# Reshaping an antibody interface against NusB

A tyrosine on a helix of NusB, a transcription antitermination protein from Francisellaceae, touches both chains of the starting antibody Fv. Around it lie hydrophobic side chains, lysines and several acidic residues. Every structure and binding effect described here is computed rather than measured.

Target sequence: MKTTARARNNARLYAVQALYQKKIADNTFSELKIQYYADNADRHYTDWDLFYRLIDAVKTNQDTIDKYIKENSSNGVESINYVDYAVLQVAIAELIECLENPYQVIIKEYVEICYSMGTEEGYKFINAVLQNLAKSIRCEE

Starting antibody: VH: QVQLQESGPGLVKPSQTLSLTCSFSGFPLSTKTLEVGWIRQPSGKGLEWLAYIFKSGRTVYNPSLKSRLTISKDTSKNQVSLKITSVTAADTAVYFCARHDDWKFDYWGQGTLVTVSS VL: DIQMTQSTSSLSASVGDRVTITCRASQRISNYVAWYQQKPGKAVKLLIYYASNLASGVPSRFSGSGSGTDYTLTISSLQQEDFATYFCQQLAYPPFTFGQGTKLEIK

Predicted starting complex, target first:
């Protein structure tokens, strides 16, 4: 049975938070997965299978994700704040590996996450980057 | 080559604190690859995971025992310790420490028997 | 807690047999399954991790498969040294529970 949209969006939000944490602290991917589950499993209905898949997809596709972000950052990768970078990492990973999720849904949800967590203007940047990347990553949709 | 060795008291009286030590050779605990879990096996029964300590020092415990468990590491002694408070006969088991690496427990100690008896 | 169920506690087989041991999780665990071999007086030995990866130094007659909630350890041609107790473990969600074990005995 497919989880609810809310449970999947909680998974996406936790994944972004975990990647942001990894950027500012020396945590391993496995530590982040286990700790987020242990801290939050009883608090909010969450698609933990999707959360784990997203973290693993970021790990597996690190080089590709970094390349895509670099290609879409005219002001240089270093100009991207850590929240926006974490959003891009997880969103691009979902586009690459979670083909059952429509790319329009993915983009919408990560733009909303960026709006709630990021800088006031960051969501426009995220939307532009993800729309462009979806053309190549999901060209057969 | 990584080797793990458990040591413990052998016999502990009920209500006391059980203290166990896992010592390592072939790897200093200061390396980024050393994460450790504790597992126990009562006589003739299955394996029960107890606790886990990450490279960072963060800990995760089996919820059924977590109020009684403390795992810690001492990098100067190259050791990881487990304490179990308020022991009962149900805590009688062989206790193993094991190295965790990338979602597997790949090296285990031989185990140490702890008996809780008056 | 995630329950790991090995439906068979004891299994008899002969040298040369193909043996399968199954393990069922009470919920999806994203292939975070390890298989272990335990013999009396010996350290526990890792065989398989992440459902299908063969651990270093383990003979190629051992293999793992499965996904979702159903996982399998296979020994393609049983050898004399393979008579032991086999445990699965999930490592997805703490507590990292084990199956109850399957004792593989000489027929």
């Amino acid at each position: 049975m497919k989880t609810t949209a809310r449970a999947r969006n909680n998974a996406r939000l936790y994944a972004v938070q975990a990647l942001y944490q990894k950027k500012i602290a020396d945590n391993t991917f496995s530590e982040l997965k286990i700790q987020y589950y242990a801290d939050n499993a009883d608090r909010h209905y969450t698609d933990w299978d999707l959360f784990y898949r997203l973290i693993d997809a970021v790990k597996t596709n690190q080089d590709t994700i970094d390349k895509y972000i670099k290609e879409n950052s005219s002001n240089g990768v270093e100009s991207i704040n850590y929240v926006d970078y974490a959003v891009l990492q997880v969103a691009i990973a979902e586009l690459i590996e979670c083909l059952e999720n429509p790319y329009q849904v993915i983009i919408k949800e990560y733009v909303e996450i960026c709006y709630s967590m990021g800088t006031e203007e960051g969501y426009k940047f995220i939307n532009a980057v993800l729309q462009n990347l979806a053309k190549s990553i999901r060209c057969e949709e | 080559q990584v080797q793990l060795q458990e040591s413990g008291p052998g016999l502990v009286k009920p209500s006391q604190t059980l203290s166990l030590t896992c010592s390592f050779s072939g790897f200093p605990l200061s390396t980024k690859t050393l994460e450790v879990g504790w597992i126990r096996q009562p006589s003739g029964k299955g394996l029960e995971w107890l606790a886990y300590i990450f490279k960072s020092g963060r800990t995760v415990y089996n919820p059924s025992l977590k109020s009684r468990l403390t795992i810690s590491k001492d990098t100067s002694k190259n050791q990881v310790s487990l304490k179990i408070t308020s022991v009962t006969a149900a805590d009688t088991a062989v206790y193993f420490c094991a190295r965790h690496d990338d979602w597997k427990f790949d090296y285990w100690g031989q185990g140490t028997l702890v008996t809780v008896s008056s | 807690d995630i329950q790991m169920t090995q439906s068979t506690s004891s299994l008899s087989a002969s040298v040369g047999d193909r043996v399968t041991i199954t393990c069922r999780a009470s919920q999806r665990i994203s292939n975070y399954v390890a298989w272990y071999q335990q013999k009396p007086g010996k350290a526990v030995k890792l065989l398989i991790y992440y459902a299908s990866n063969l651990a270093s130094g383990v003979p190629s007659r051992f293999s793992g498969s499965g996904s979702g909630t159903d996982y399998t350890l296979t020994i393609s041609s049983l050898q004399q040294e393979d008579f032991a107790t086999y445990f699965c473990q999930q490592l997805a969600y703490p507590p990292f529970t084990f199956g109850q074990g399957t004792k593989l005995e000489i027929k």

Numbering runs sequentially along each chain. Each round modifies the current lead, initially the starting antibody.

## Round 1: heavy-chain D102P and W103K

Are D102P and W103K worth keeping? No, predicted binding declines.

In the lead, D102 forms a salt bridge with target K59, while W103 rests against target S30, K33, I34 and Y52. Proline removes the charge and lysine the broad ring. Either loss could matter, but the variant cannot be placed reliably.

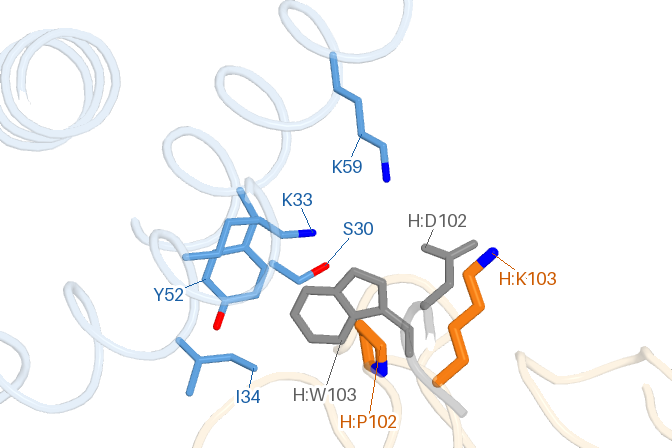
Heavy-chain D102P and W103K, with old side chains gray, new ones orange, and target S30, K33, I34, Y52 and K59 blue. Each close-up shows one of several predicted models, with close polar atoms joined by dashes; the text goes by what most predictions agree on, which may be fewer bonds.

## Round 2: heavy-chain K32T, F54L and S56Y

Would these substitutions disrupt binding? Yes, severely, according to the prediction.

The lead's F54 lies against target E31 and I34, S56 hydrogen-bonds to E31, and K32 has no stable contact. The new arrangement is uncertain, but leucine may cover less surface, and tyrosine may crowd the serine's space.

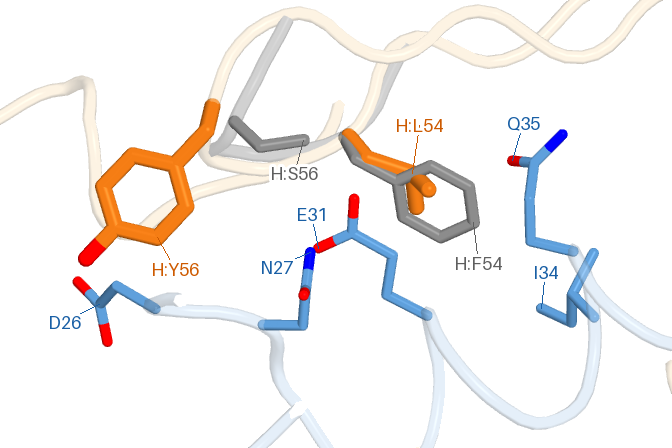
Heavy-chain F54L and S56Y, overlaid on the lead's pose, near target E31 and I34.

## Round 3: heavy-chain F54I and light-chain R28Q

How would an antibody carrying this pair fare? Likely far worse than the current lead.

R28 has no lasting target contact, so suspicion falls on replacing the flat F54 ring with branched isoleucine beside target E31 and I34. Without a dependable pose, that remains an inference.

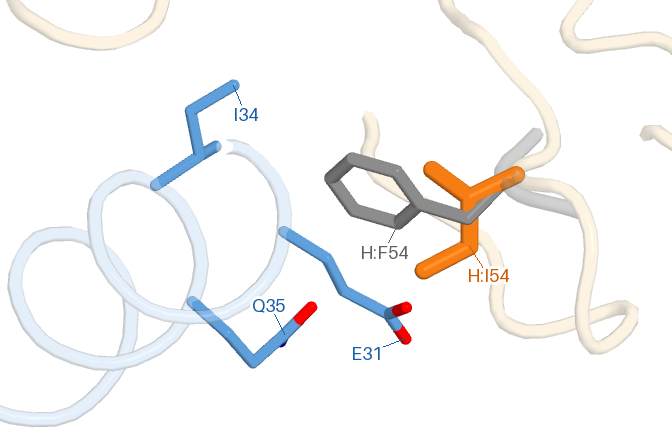
Heavy-chain F54I, overlaid on the lead's pose, near target E31, I34 and Q35.

## Round 4: heavy-chain S56M and D102E

Is this pair enhancing, neutral or detrimental for affinity? Detrimental, as computed.

Methionine lacks the hydroxyl that S56 offers target E31. Glutamate keeps the charge that pairs with target K59 but extends it farther. Where either new side chain settles is unclear.

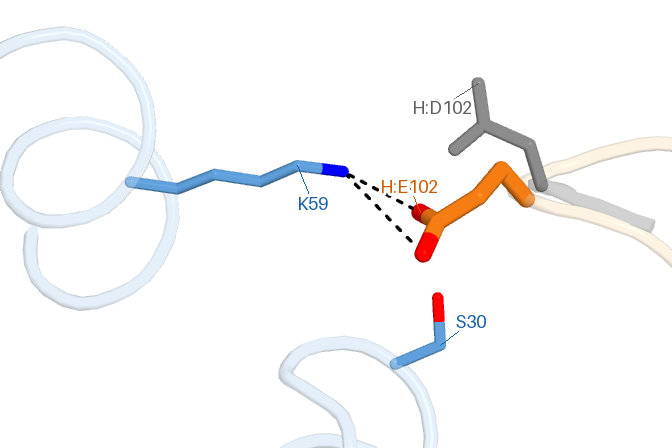
Heavy-chain D102E with target S30 and K59.

## Round 5: heavy-chain F54I and light-chain A92M

Would F54I with A92M be worth adopting? No, modelled binding weakens.

The ring against target E31 and I34 is again removed. A92 hydrogen-bonds to target Y52 through its backbone, which methionine could also do, although the variant's placement is too uncertain to tell.

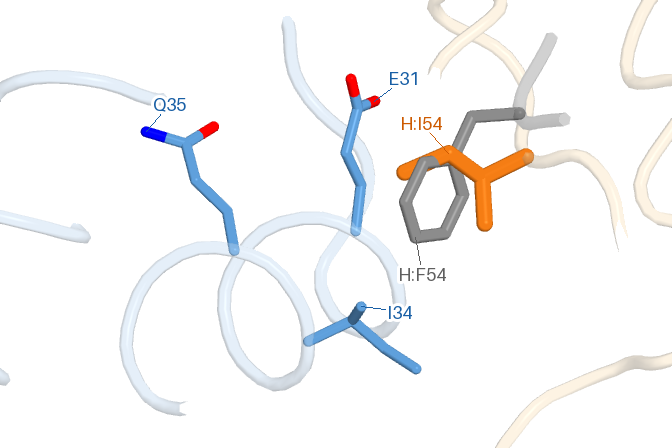
Heavy-chain F54I with target E31, I34 and Q35.

## Round 6: heavy-chain K32D, light-chain R28P and Y32F

Would this trio disturb binding? Yes, predicted binding falls sharply.

Only light-chain Y32 steadily engages the target in the lead, touching Y52 and hydrogen-bonding to K33 and D56. Phenylalanine cannot make those bonds. No reliable pose emerges, and the proline or charge reversal may also contribute.

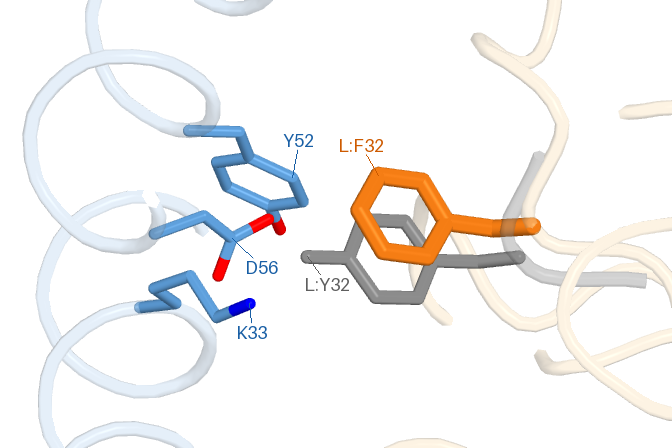
Light-chain Y32F with target K33, Y52 and D56.

## Round 7: heavy-chain F54R and light-chain R28N

How would this variant compare with the current lead? It would likely bind much more weakly.

Arginine might seem a good partner for target E31, but it trades the ring against target I34 for a flexible, charged group. That plausibly outweighs changing the noncontacting R28, though the new contacts are unresolved.

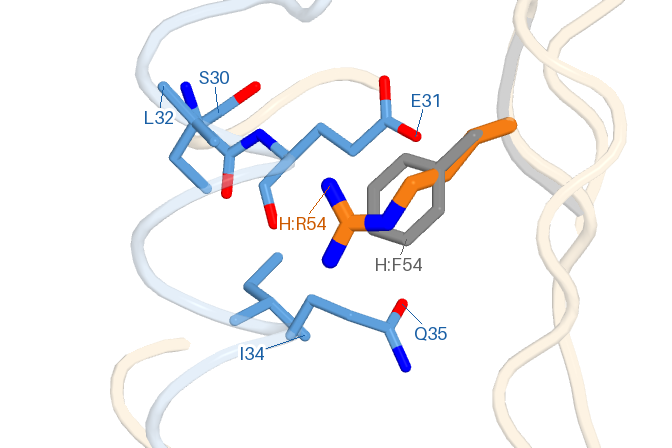
Heavy-chain F54R, overlaid on the lead's pose, near target E31, I34 and Q35.

## Round 8: heavy-chain W103T and light-chain Y93F

Do these substitutions raise affinity, lower it or leave it alone? The predicted effect is neutral, so the lead stays.

F93 preserves the tyrosine's contacts with target Y37, W48 and Y52. T103 loses the tryptophan's contacts, but heavy-chain D102 now touches target S30 and pairs with K33, albeit near like-charged D56. That rearrangement may compensate.

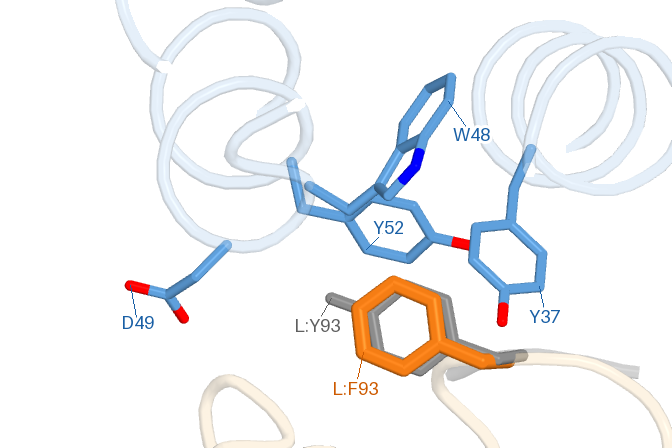
Light-chain Y93F with target Y37, W48, D49 and Y52.

## Round 9: heavy-chain S56M and light-chain S30T

Is this pair worth retaining? No, computed binding drops.

Both serines make hydrogen bonds in the lead, heavy-chain S56 to target E31 and light-chain S30 to target D49. Threonine retains a hydroxyl, making methionine the likelier culprit, but there is no trustworthy pose to confirm it.

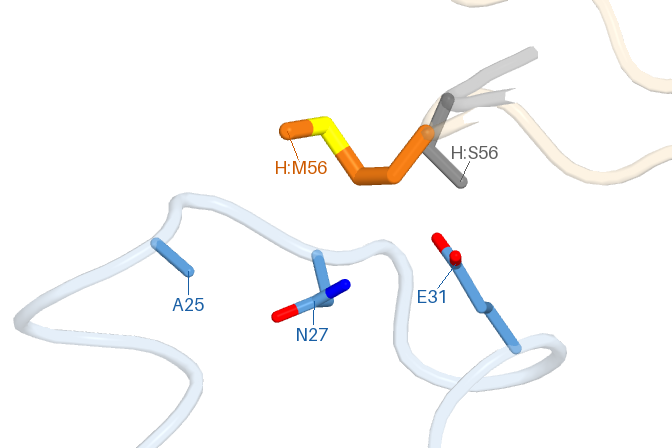
Heavy-chain S56M with target A25, N27 and E31.

## Round 10: heavy-chain K55R and light-chain A92K

Would K55R and A92K disrupt binding? No, they enhance predicted binding, and both enter the current lead.

Where K55 only grazes target T28, R55 rests against it and forms a salt bridge with target D26, despite nearby K22. K92 keeps the backbone bond to target Y52, packs against that residue and pairs with target D49. Heavy-chain W103 shifts from target S30, K33 and I34 toward D56. Reaching two acidic residues plausibly explains the gain, though neither substitution is tested alone.

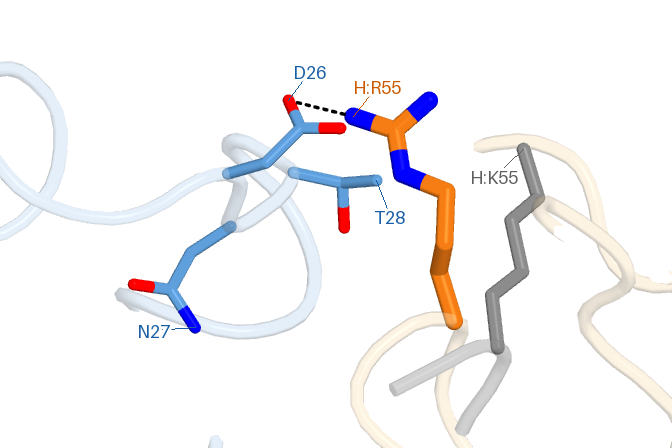
Heavy-chain K55R with target D26, N27 and T28.

## Round 11: heavy-chain F54S and D102N, light-chain Y93L

How would the antibody fare with these three? Likely far worse than the current lead.

Serine removes the ring against target E31 and I34, and leucine the ring against target Y37 and Y52. Asparagine erases a charge now paired with target K33 and K59. The variant has no clear placement, and these losses cannot be separated.

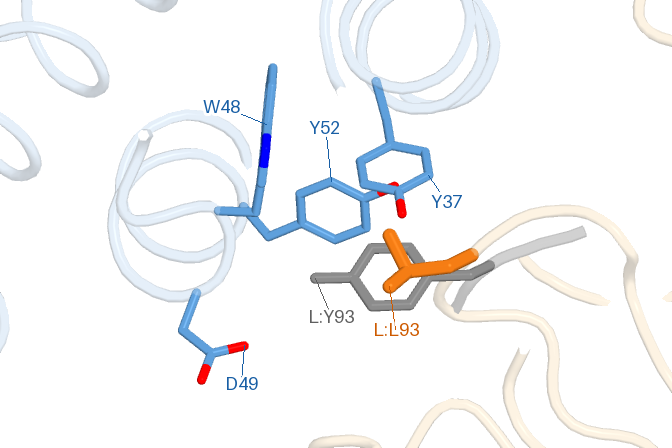
Light-chain Y93L with target Y37, W48, D49 and Y52.

## Round 12: heavy-chain S56T, light-chain S30D and Y93F

Is this combination enhancing, neutral or detrimental? Neutral for predicted affinity, and it is not kept.

T56 preserves the hydrogen bond to target E31 and adds packing. F93 holds target Y37 and Y52 and also reaches W48. D30 puts negative charge beside target D49, which the serine only brushes, perhaps offsetting those gains.

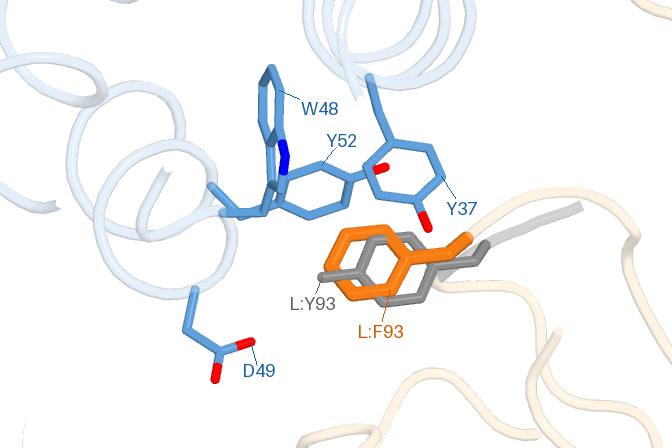
Light-chain Y93F with target Y37, W48, D49 and Y52.

## Round 13: heavy-chain R58H and light-chain Y32I

Would these substitutions be worth keeping? No, binding is expected to decline.

H58 still touches target Q35 but loses the salt bridge to D39. I32 still touches target Y52 but loses the hydrogen bond to D56. Other contacts also shift, yet the result suggests that packing alone cannot replace these polar links.

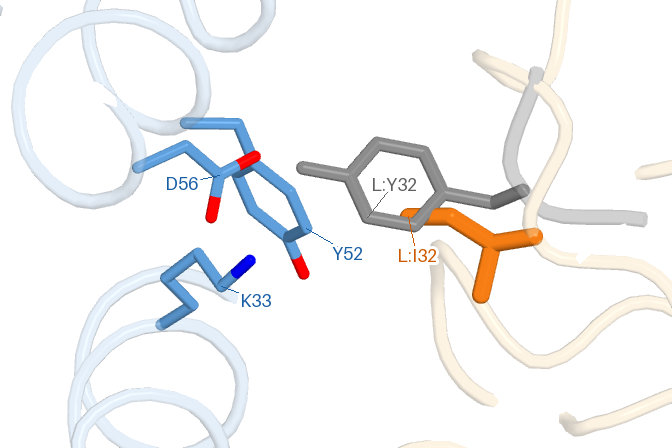
Light-chain Y32I with target K33, Y52 and D56.

## Round 14: heavy-chain F54Y, light-chain Y32F and F96L

Would this set disrupt binding? Yes, the predicted loss is large.

F54 and F96 both contact target I34 in the lead, so adding a hydroxyl to one and shrinking the other may spoil that fit. Y32F also removes the hydroxyl bonded to target D56. The resulting geometry is uncertain.

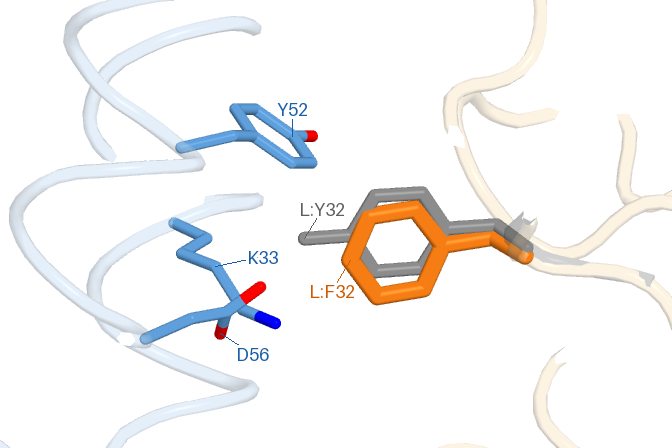
Light-chain Y32F, overlaid on the lead's pose, near target K33, Y52 and D56.

## Round 15: heavy-chain R55N and D102E, light-chain K92R

How would this variant measure up? Likely on par with the current lead, which remains in place.

R92 reproduces the lysine's contacts with target D49 and Y52. E102 keeps the salt bridge to target K33 but not K59, and N55 lets go of target D26 and T28 while escaping K22. The contacts do not readily explain why these losses cost so little.

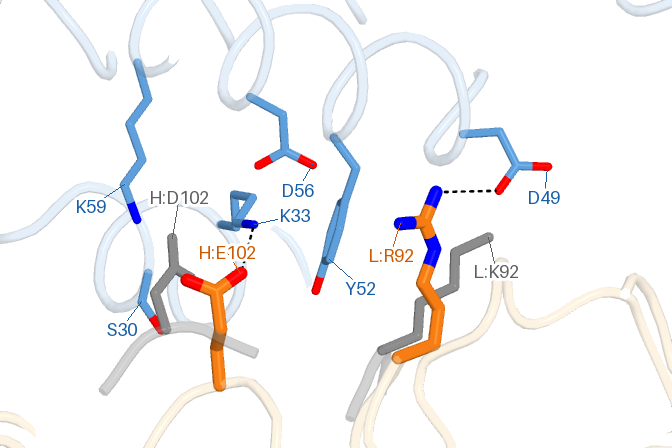
Heavy-chain D102E and light-chain K92R with target K33, D49, Y52 and K59.

## Round 16: heavy-chain T33S, E35D and W103D

Are these substitutions enhancing, neutral or detrimental? Enhancing for modelled affinity, and all three are carried forward.

The lead's W103 leans on target D56. D103 instead hydrogen-bonds to target S30 through both backbone and side chain and pairs with target K33, apparently tolerating like-charged D56. Shortening E35 gives up a hydrogen bond to target T28 but may ease repulsion from target E31. Neither T33 nor S33 makes steady contact. The gain belongs to the three together.

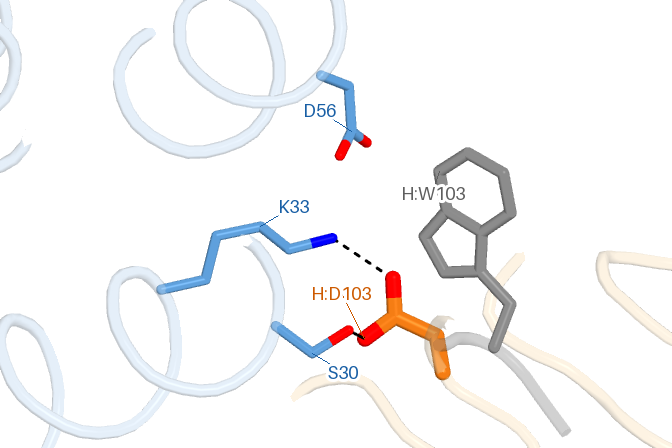
Heavy-chain W103D with target S30, K33 and D56.

## The resulting design and the target's preferences

The best design combines heavy-chain T33S, E35D, K55R and W103D with light-chain A92K. It is predicted to bind far better than the starting antibody, with moderate confidence in its interface.

Final antibody: VH: QVQLQESGPGLVKPSQTLSLTCSFSGFPLSTKSLDVGWIRQPSGKGLEWLAYIFRSGRTVYNPSLKSRLTISKDTSKNQVSLKITSVTAADTAVYFCARHDDDKFDYWGQGTLVTVSS VL: DIQMTQSTSSLSASVGDRVTITCRASQRISNYVAWYQQKPGKAVKLLIYYASNLASGVPSRFSGSGSGTDYTLTISSLQQEDFATYFCQQLKYPPFTFGQGTKLEIK

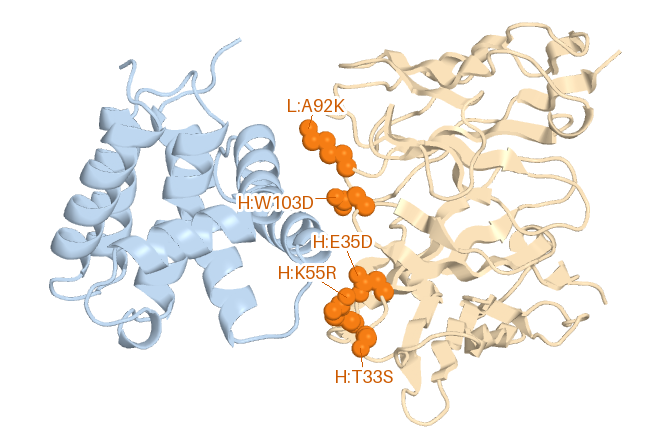
The whole final complex, with the target pale blue, the antibody pale orange and substituted side chains as orange spheres.

The predictions favor an aromatic core: heavy-chain F54 and light-chain F96 against target I34, tyrosine or phenylalanine at light-chain 93 against target Y37 and Y52, and light-chain Y32 offering its hydroxyl to target K33 and D56.

Around that core, they favor complementary polar groups. Acidic residues at heavy-chain 102 and 103 meet target K59 and K33, heavy-chain R58 meets target D39, and lysine or arginine at light-chain 92 meets target D49. Serine or threonine at heavy-chain 56 suits target E31, while arginine at heavy-chain 55 appears replaceable.

Because substitutions always come in groups, these preferences are inferences. The predictions argue most consistently against replacing heavy-chain F54, putting a bulky residue at heavy-chain 56, or removing the hydroxyl of light-chain Y32.